The target is a plasmid stabilization system protein from Moorella thermoacetica.

Target sequence: MNSDYKVVLSSQARKTLAKVDGNTRERLAGAIEGLRKYPPEGDIRALVGRPGQLRCRVGQWRIIFRQNRERCITEIGAILPRGEAYK

Starting nanobody, numbered sequentially along the chain: QVQLQESGGGLVQAGGSLRLSCAASERISSNYAVGWFRQAPGREREFLAQIRWKDGSTYYAESVKDRTTISRDNAKNTVYLEMNNLNADDTGIYFCAAQRFGKSTLEALYEYWGQGTQVTVSS

Predicted complex (target, then binder):
């Protein structure tokens, strides 16, 4: 594997990871590992109406993120159930 | 809330060994993993090893696995890191950290951190 981006989690993302069950947390954490790559690995789509923001689908969850190529940082902005609006 | 305190750092001769301790302020829940990281001067913090509290399973960074052992003492709420055959590149601040449900080695998923203990390897 090539050099990976640093991951930064928002407060919302940290709280969500803390409250989900262990199996869900492990699946989400594994997906986040894939988001350290550039281009990111996973089921990735651009987030409509939000330039530069992407989503990664993990079962019934979405990880909302962006990548700063200059600083090699993957910023996890939110982890939300499918269908829940991102504010 | 778990508070972590590292000890056992100091000056070590090249080729020698270190044994670090990480004491937790309260009983560690079975759903936690405790790990060790280190930060050399001018470098980013790197993962070394972790141990899951539930079943005692361990995971090691590839770069150090041949000379490193993580272990625990449930009765003392303490995790240990042993590392042999030290060289100058092992100089740095060593941190103990804890995460819930821990299979990830990502620094960002570790919720609780000690203040670190300095290890200096002399030639």
């Amino acid at each position: 594997m090539n050099s990976d981006y640093k991951v930064v989690l928002s407060s919302q993302a940290r709280k969500t990871l803390a409250k989900v069950d262990g199996n869900t947390r492990e699946r989400l954490a594994g997906a986040i590992e894939g988001l350290r790559k550039y281009p990111p690995e996973g089921d990735i789509r651009a987030l409509v109406g939000r330039p530069g923001q992407l989503r990664c689908r993990v079962g019934q969850w979405r990880i909302i993120f962006r990548q700063n190529r200059e600083r090699c940082i993957t910023e996890i902005g939110a982890i939300l159930p499918r269908g829940e609006a991102y504010k | 809330q778990v508070q972590l305190q590292e000890s056992g750092g100091g000056l070590v001769q090249a080729g020698g060994s270190l044994r670090l301790s990480c004491a937790a302020s309260e009983r560690i829940s079975s759903n936690y993993a405790v790990g060790w990281f280190r930060q050399a001067p001018g470098r980013e913090r790197e993962f070394l090893a972790q141990i899951r509290w539930k079943d005692g399973s361990t995971y090691y960074a590839e770069s150090v696995k041949d000379r490193t052992t993580i272990s625990r003492d449930n009765a003392k709420n303490t995790v240990y890191l042993e590392m042999n055959n030290l060289n100058a590149d092992d100089t740095g601040i060593y941190f103990c950290a804890a995460q819930r449900f821990g299979k990830s080695t990502l620094e960002a998923l570790y919720e609780y951190w000690g203040q670190g203990t300095q290890v200096t390897v002399s030639s």

Each effect described here rests on scoring the interface of a predicted complex, so structures and outcomes alike are computed, not measured.

Q: The starting nanobody is the first template, meaning the best design so far. It cannot be placed reliably on the target, so its CDR3 residue L106 has no assignable contacts. What does L106P do?

A: The variant is inferior by the score. Its placement is also uncertain, so no contact explains the result.

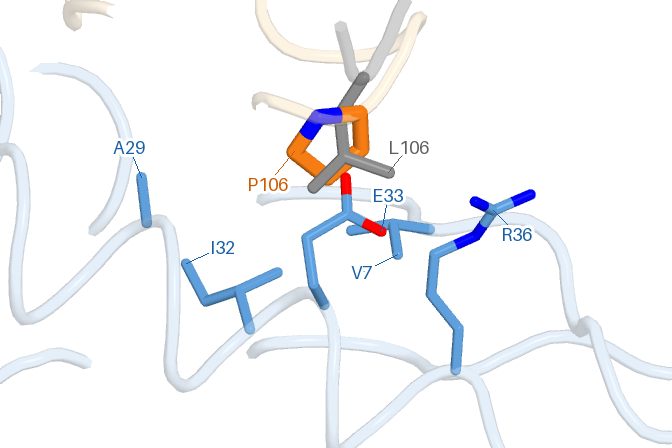
L106P near target V7, I32, E33 and R36, with the old side chain gray, the new one orange and target residues blue. These views use one predicted model apiece and draw its polar contacts as dashes; the text goes by what most predictions agree on, which may be fewer bonds.

Q: Binder F101, also in CDR3, likewise has no defined partners. How does F101H fare?

A: Predicted affinity falls. Histidine is a smaller, more polar ring, but without a dependable model of the complex the cause stays open.

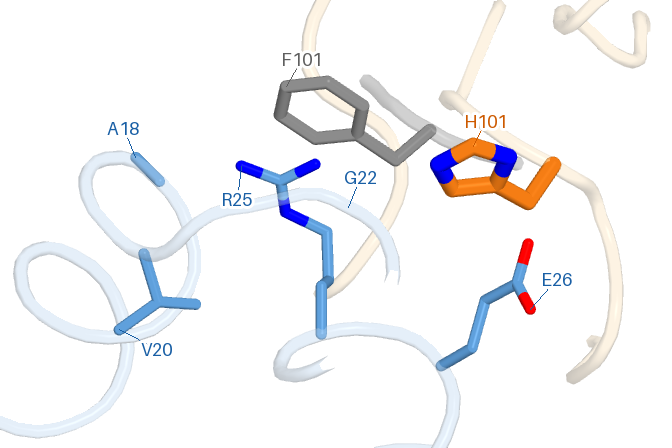
F101H with target G22, R25 and E26.

Q: What happens when L106Y puts a large aromatic side chain in place of the binder's unplaced leucine?

A: This variant is predicted to bind more weakly. Its position on the target remains unresolved, and the template is kept.

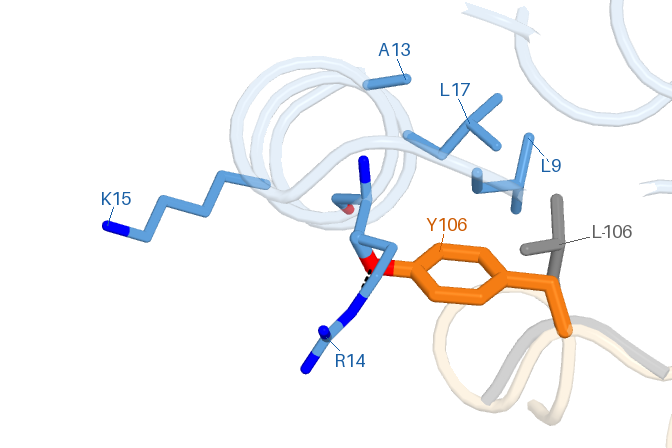
L106Y with target L9, R14 and L17, the old binder overlaid on the new pose.

Q: The binder's CDR3 has another leucine without established contacts, L109. What is the effect of L109W?

A: Predicted affinity decreases. The bulky indole brings no trustworthy binding mode, so there are no contacts to interpret.

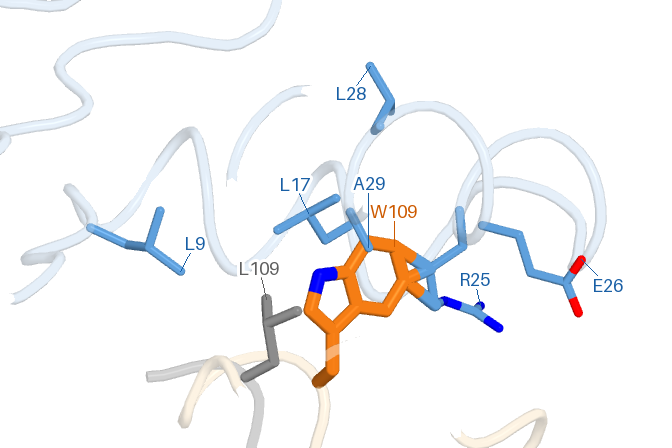
L109W with target L9, L17, R25 and A29.

Q: How does the polar mutation L106N compare with the binder's still unplaced leucine?

A: It is predicted to be tolerated, scoring about level with the template, which stays. The docking is still uncertain.

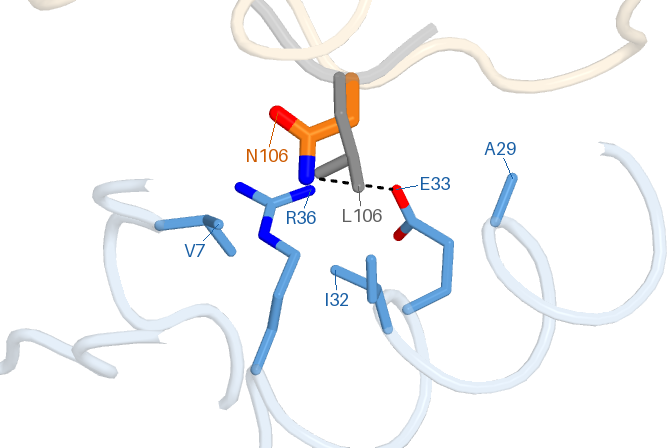
L106N with target V7, I32, E33 and R36.

Q: L106V shortens the same unplaced leucine while keeping it hydrophobic. What follows?

A: Predicted affinity rises, and this variant becomes the template. The nanobody now has a credible position, with its V106 resting against target V7, on a strand, and R36, on a helix. A compact, branched hydrocarbon probably fits between valine and the aliphatic stem of arginine better than leucine, proline, tyrosine or asparagine does.

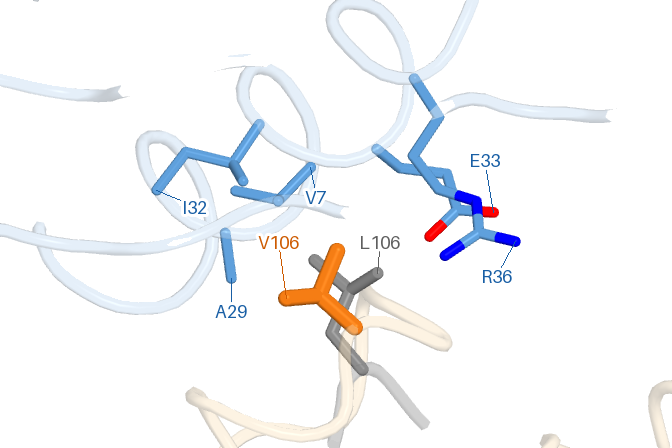
L106V with target V7, I32, E33 and R36.

Q: In CDR3, binder S104 lies against target A29 and hydrogen-bonds to target E33, both helical residues. What does S104T do?

A: Predicted affinity increases greatly, and the mutation joins L106V in the template. T104 keeps the bond to E33 but not the A29 contact, and the surrounding loop shifts. Binder F101 leaves target G22 for L17 and A29, and the backbone of binder T105 gains a hydrogen bond to target R36. Binder K103 loses target E26, and binder L109 loses a backbone bond to target R25. Threonine's branching may favor a better-seated loop shape while preserving the hydroxyl.

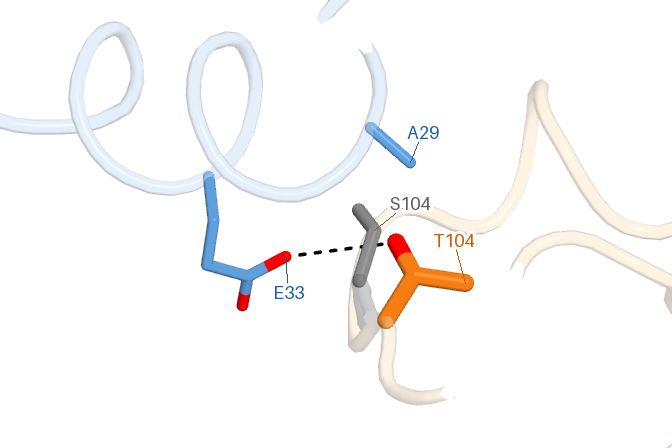
S104T with target A29 and E33.

Q: Binder F101 now sits against target L17, R25 and A29, all in helices. How does F101L fare?

A: The variant is far inferior by the score. Of those three partners, L101 reaches only R25. Leucine is hydrophobic too, but it seems unable to cover the patch as the broad phenyl ring does.

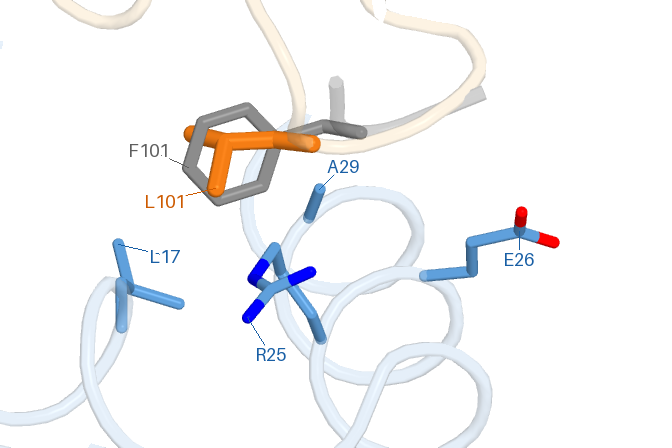
F101L with target L17, R25 and A29.

Q: Binder T104 hydrogen-bonds to target E33. What comes of T104V, which swaps the hydroxyl for a methyl group?

A: It is predicted to bind more weakly. V104 touches E33 without the side-chain hydrogen bond. The backbone of binder V106 gains a bond to E33, while binder T105 loses its packing there. Since valine has nearly threonine's shape, the hydroxyl itself appears to matter.

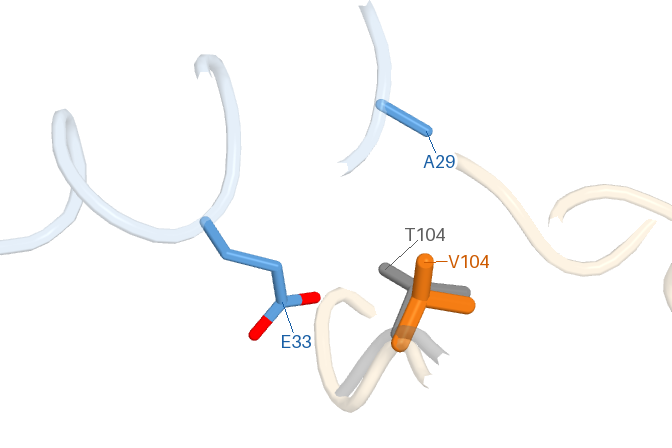
T104V with target A29 and E33.

Q: What if T104P replaces that threonine, hydrogen-bonded to target E33, with proline?

A: Predicted affinity falls sharply, and the nanobody can no longer be placed with confidence. Proline has neither a hydroxyl nor a backbone NH and restricts the chain, any of which could upset the loop.

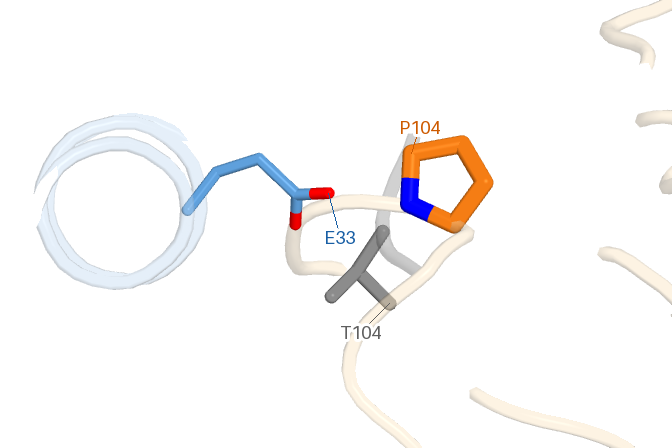
T104P with target E33, the variant overlaid on the earlier design's pose.

Q: F101D puts a negative charge where the binder's ring meets target L17, R25 and A29. What is the result?

A: The mutation is predicted to be severely damaging. D101 forms a salt bridge with target R25 and touches target G22, and binder T104 picks up target A29. Position 101 loses L17 and A29, however, and an exposed ion pair probably cannot repay that nonpolar contact.

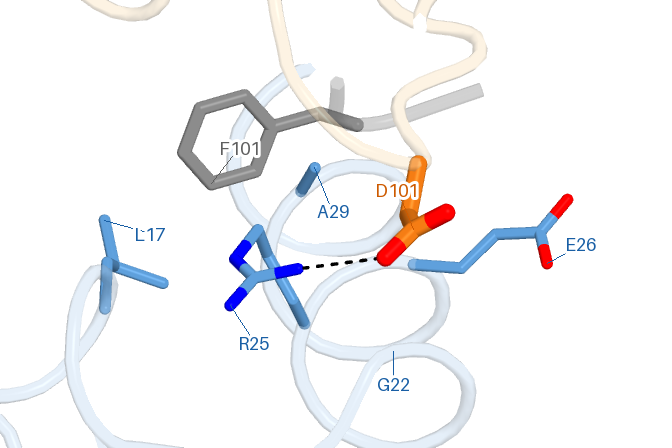
F101D with target L17, G22, R25 and A29.

Q: Binder R100, in CDR3, lies against target R25, bringing two positive charges close together. What does R100Q do?

A: Predicted affinity is essentially unchanged, and the template stays. Q100 removes the like-charge pairing but only grazes R25. Relief from repulsion may be offset by the lost packing.

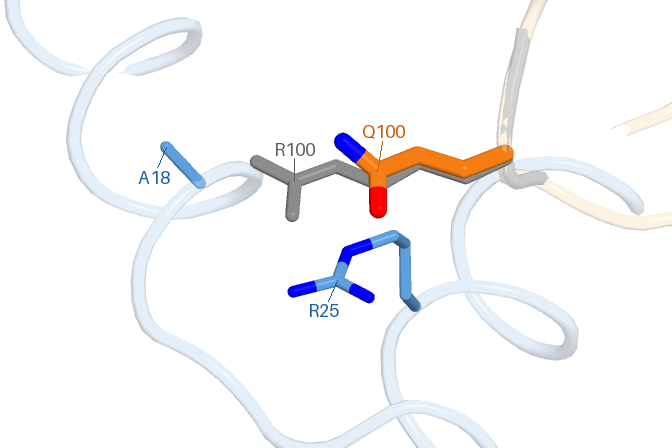
R100Q with target A18 and R25.

Q: Binder T105, in CDR3, rests on target E33 and hydrogen-bonds to both E33 and R36 through its side chain and backbone. How does T105G fare?

A: Predicted affinity decreases steeply. G105 retains only a backbone bond to E33. The missing side-chain bonds and packing, perhaps along with glycine's flexibility, likely account for the loss.

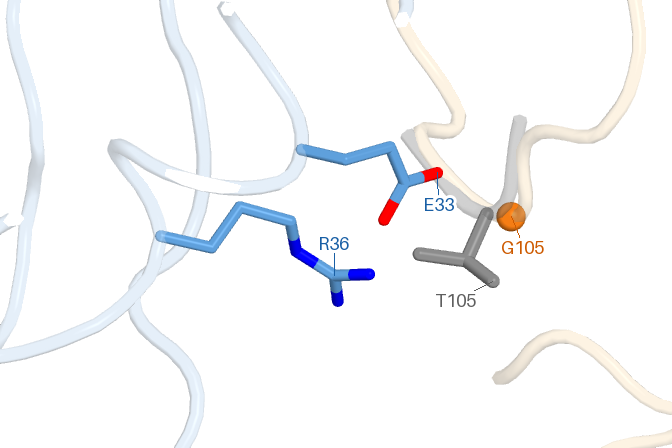
T105G with target E33 and R36.

Q: Binder R100 still lies against the like-charged target R25. What is the effect of R100N?

A: The variant is superior by the score and becomes the template, carrying L106V+S104T+R100N. N100 hydrogen-bonds to R25. Glutamine also removes the charge yet brings no gain, so the advantage probably comes from the shorter amide being well placed to accept a bond.

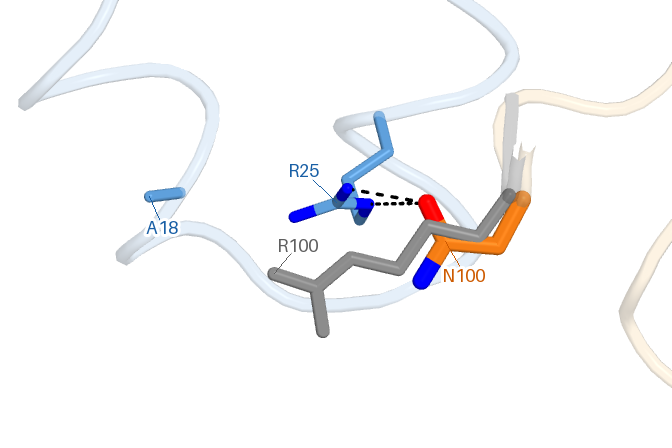
R100N with target A18 and R25.

Q: In this template, binder T104 makes only slight contact with target E33. What happens with T104H?

A: It is predicted to bind much more weakly, and the model no longer settles on a reliable placement. The faint original contact does not explain so large a loss. The imidazole may be too bulky, or threonine may matter mainly for loop shape.

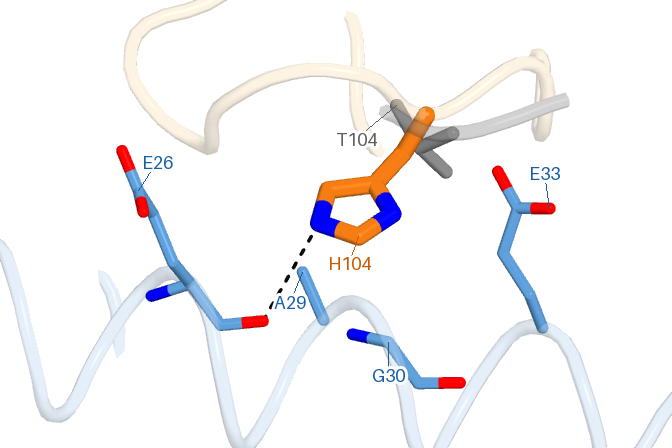
T104H with target E26, A29, G30 and E33.

Q: Binder L109 rests against target A29. What does its isomer do in L109I?

A: Predicted affinity falls a long way, and the docking becomes uncertain. Isoleucine branches closer to the backbone, which might disturb the fit or the loop. Tryptophan was also unfavorable in the starting design, hinting that shape matters here beyond hydrophobicity, though neither variant offers contacts to confirm it.

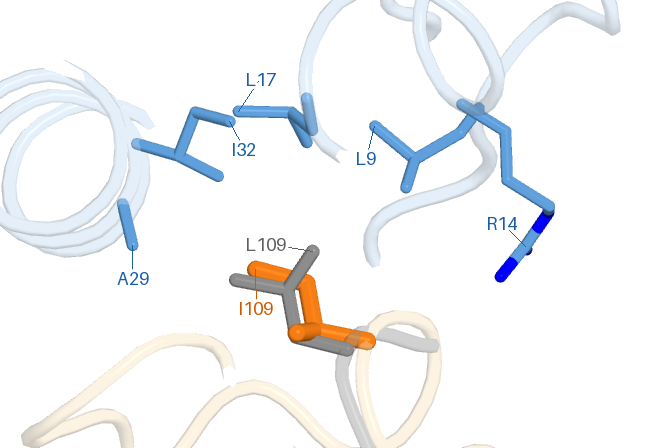
L109I with target L9, L17, A29 and I32.

Q: Binder F101 still contacts target L17, R25 and A29, now with N100 as its neighbor. How does F101L fare in this setting?

A: Again the mutation is predicted to be highly damaging. L101 keeps R25 and A29, and binder L109 gains target L9, but the L17 contact and the bond from binder N100 to R25 are lost. Both leucine variants and the aspartate miss L17, suggesting that reaching it is part of phenylalanine's value.

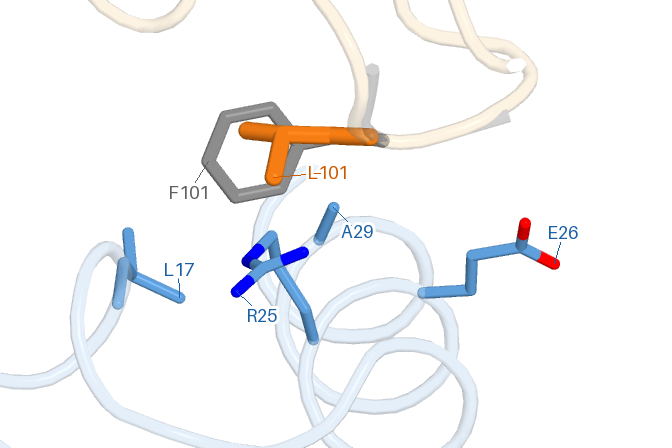
F101L with target L17, R25, E26 and A29.

The best design overall is L106V+S104T+R100N, which is far superior to the start by the score and has a confidently predicted interface.

Final sequence: QVQLQESGGGLVQAGGSLRLSCAASERISSNYAVGWFRQAPGREREFLAQIRWKDGSTYYAESVKDRTTISRDNAKNTVYLEMNNLNADDTGIYFCAAQNFGKTTVEALYEYWGQGTQVTVSS

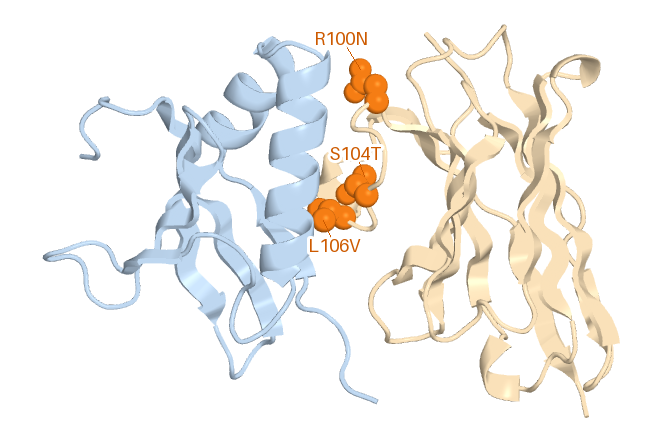
The final complex, with the target pale blue, the binder pale orange and side chains that differ from the start as orange spheres.

The predictions favor a binder whose CDR3 lies across the target's helices and the adjoining strand. On the binder, they call for a phenyl ring at 101 to span target L17, R25 and A29, and a short neutral amide at 100 to hydrogen-bond to R25. Threonine is preferred at 104, beside target E33, and at 105, where it bonds to E33 and R36. Position 106 suits a compact valine against target V7 and R36, and 109 a leucine against target A29. The model also has binder A108 against target L9, with salt bridges from framework E44 to target K6 and from CDR2 R52 to target E26, though no mutation tests these.

The predictions disfavor trading the ring at 101 for leucine, histidine or aspartate, even when a salt bridge results. They also count against losing the hydroxyl at 104 or the side chain at 105, proline at 104 or 106, and larger rings at 104, 106 or 109. Similar side chains are not interchangeable in these models: threonine outperforms serine at 104, asparagine outperforms glutamine at 100, and leucine outperforms isoleucine at 109.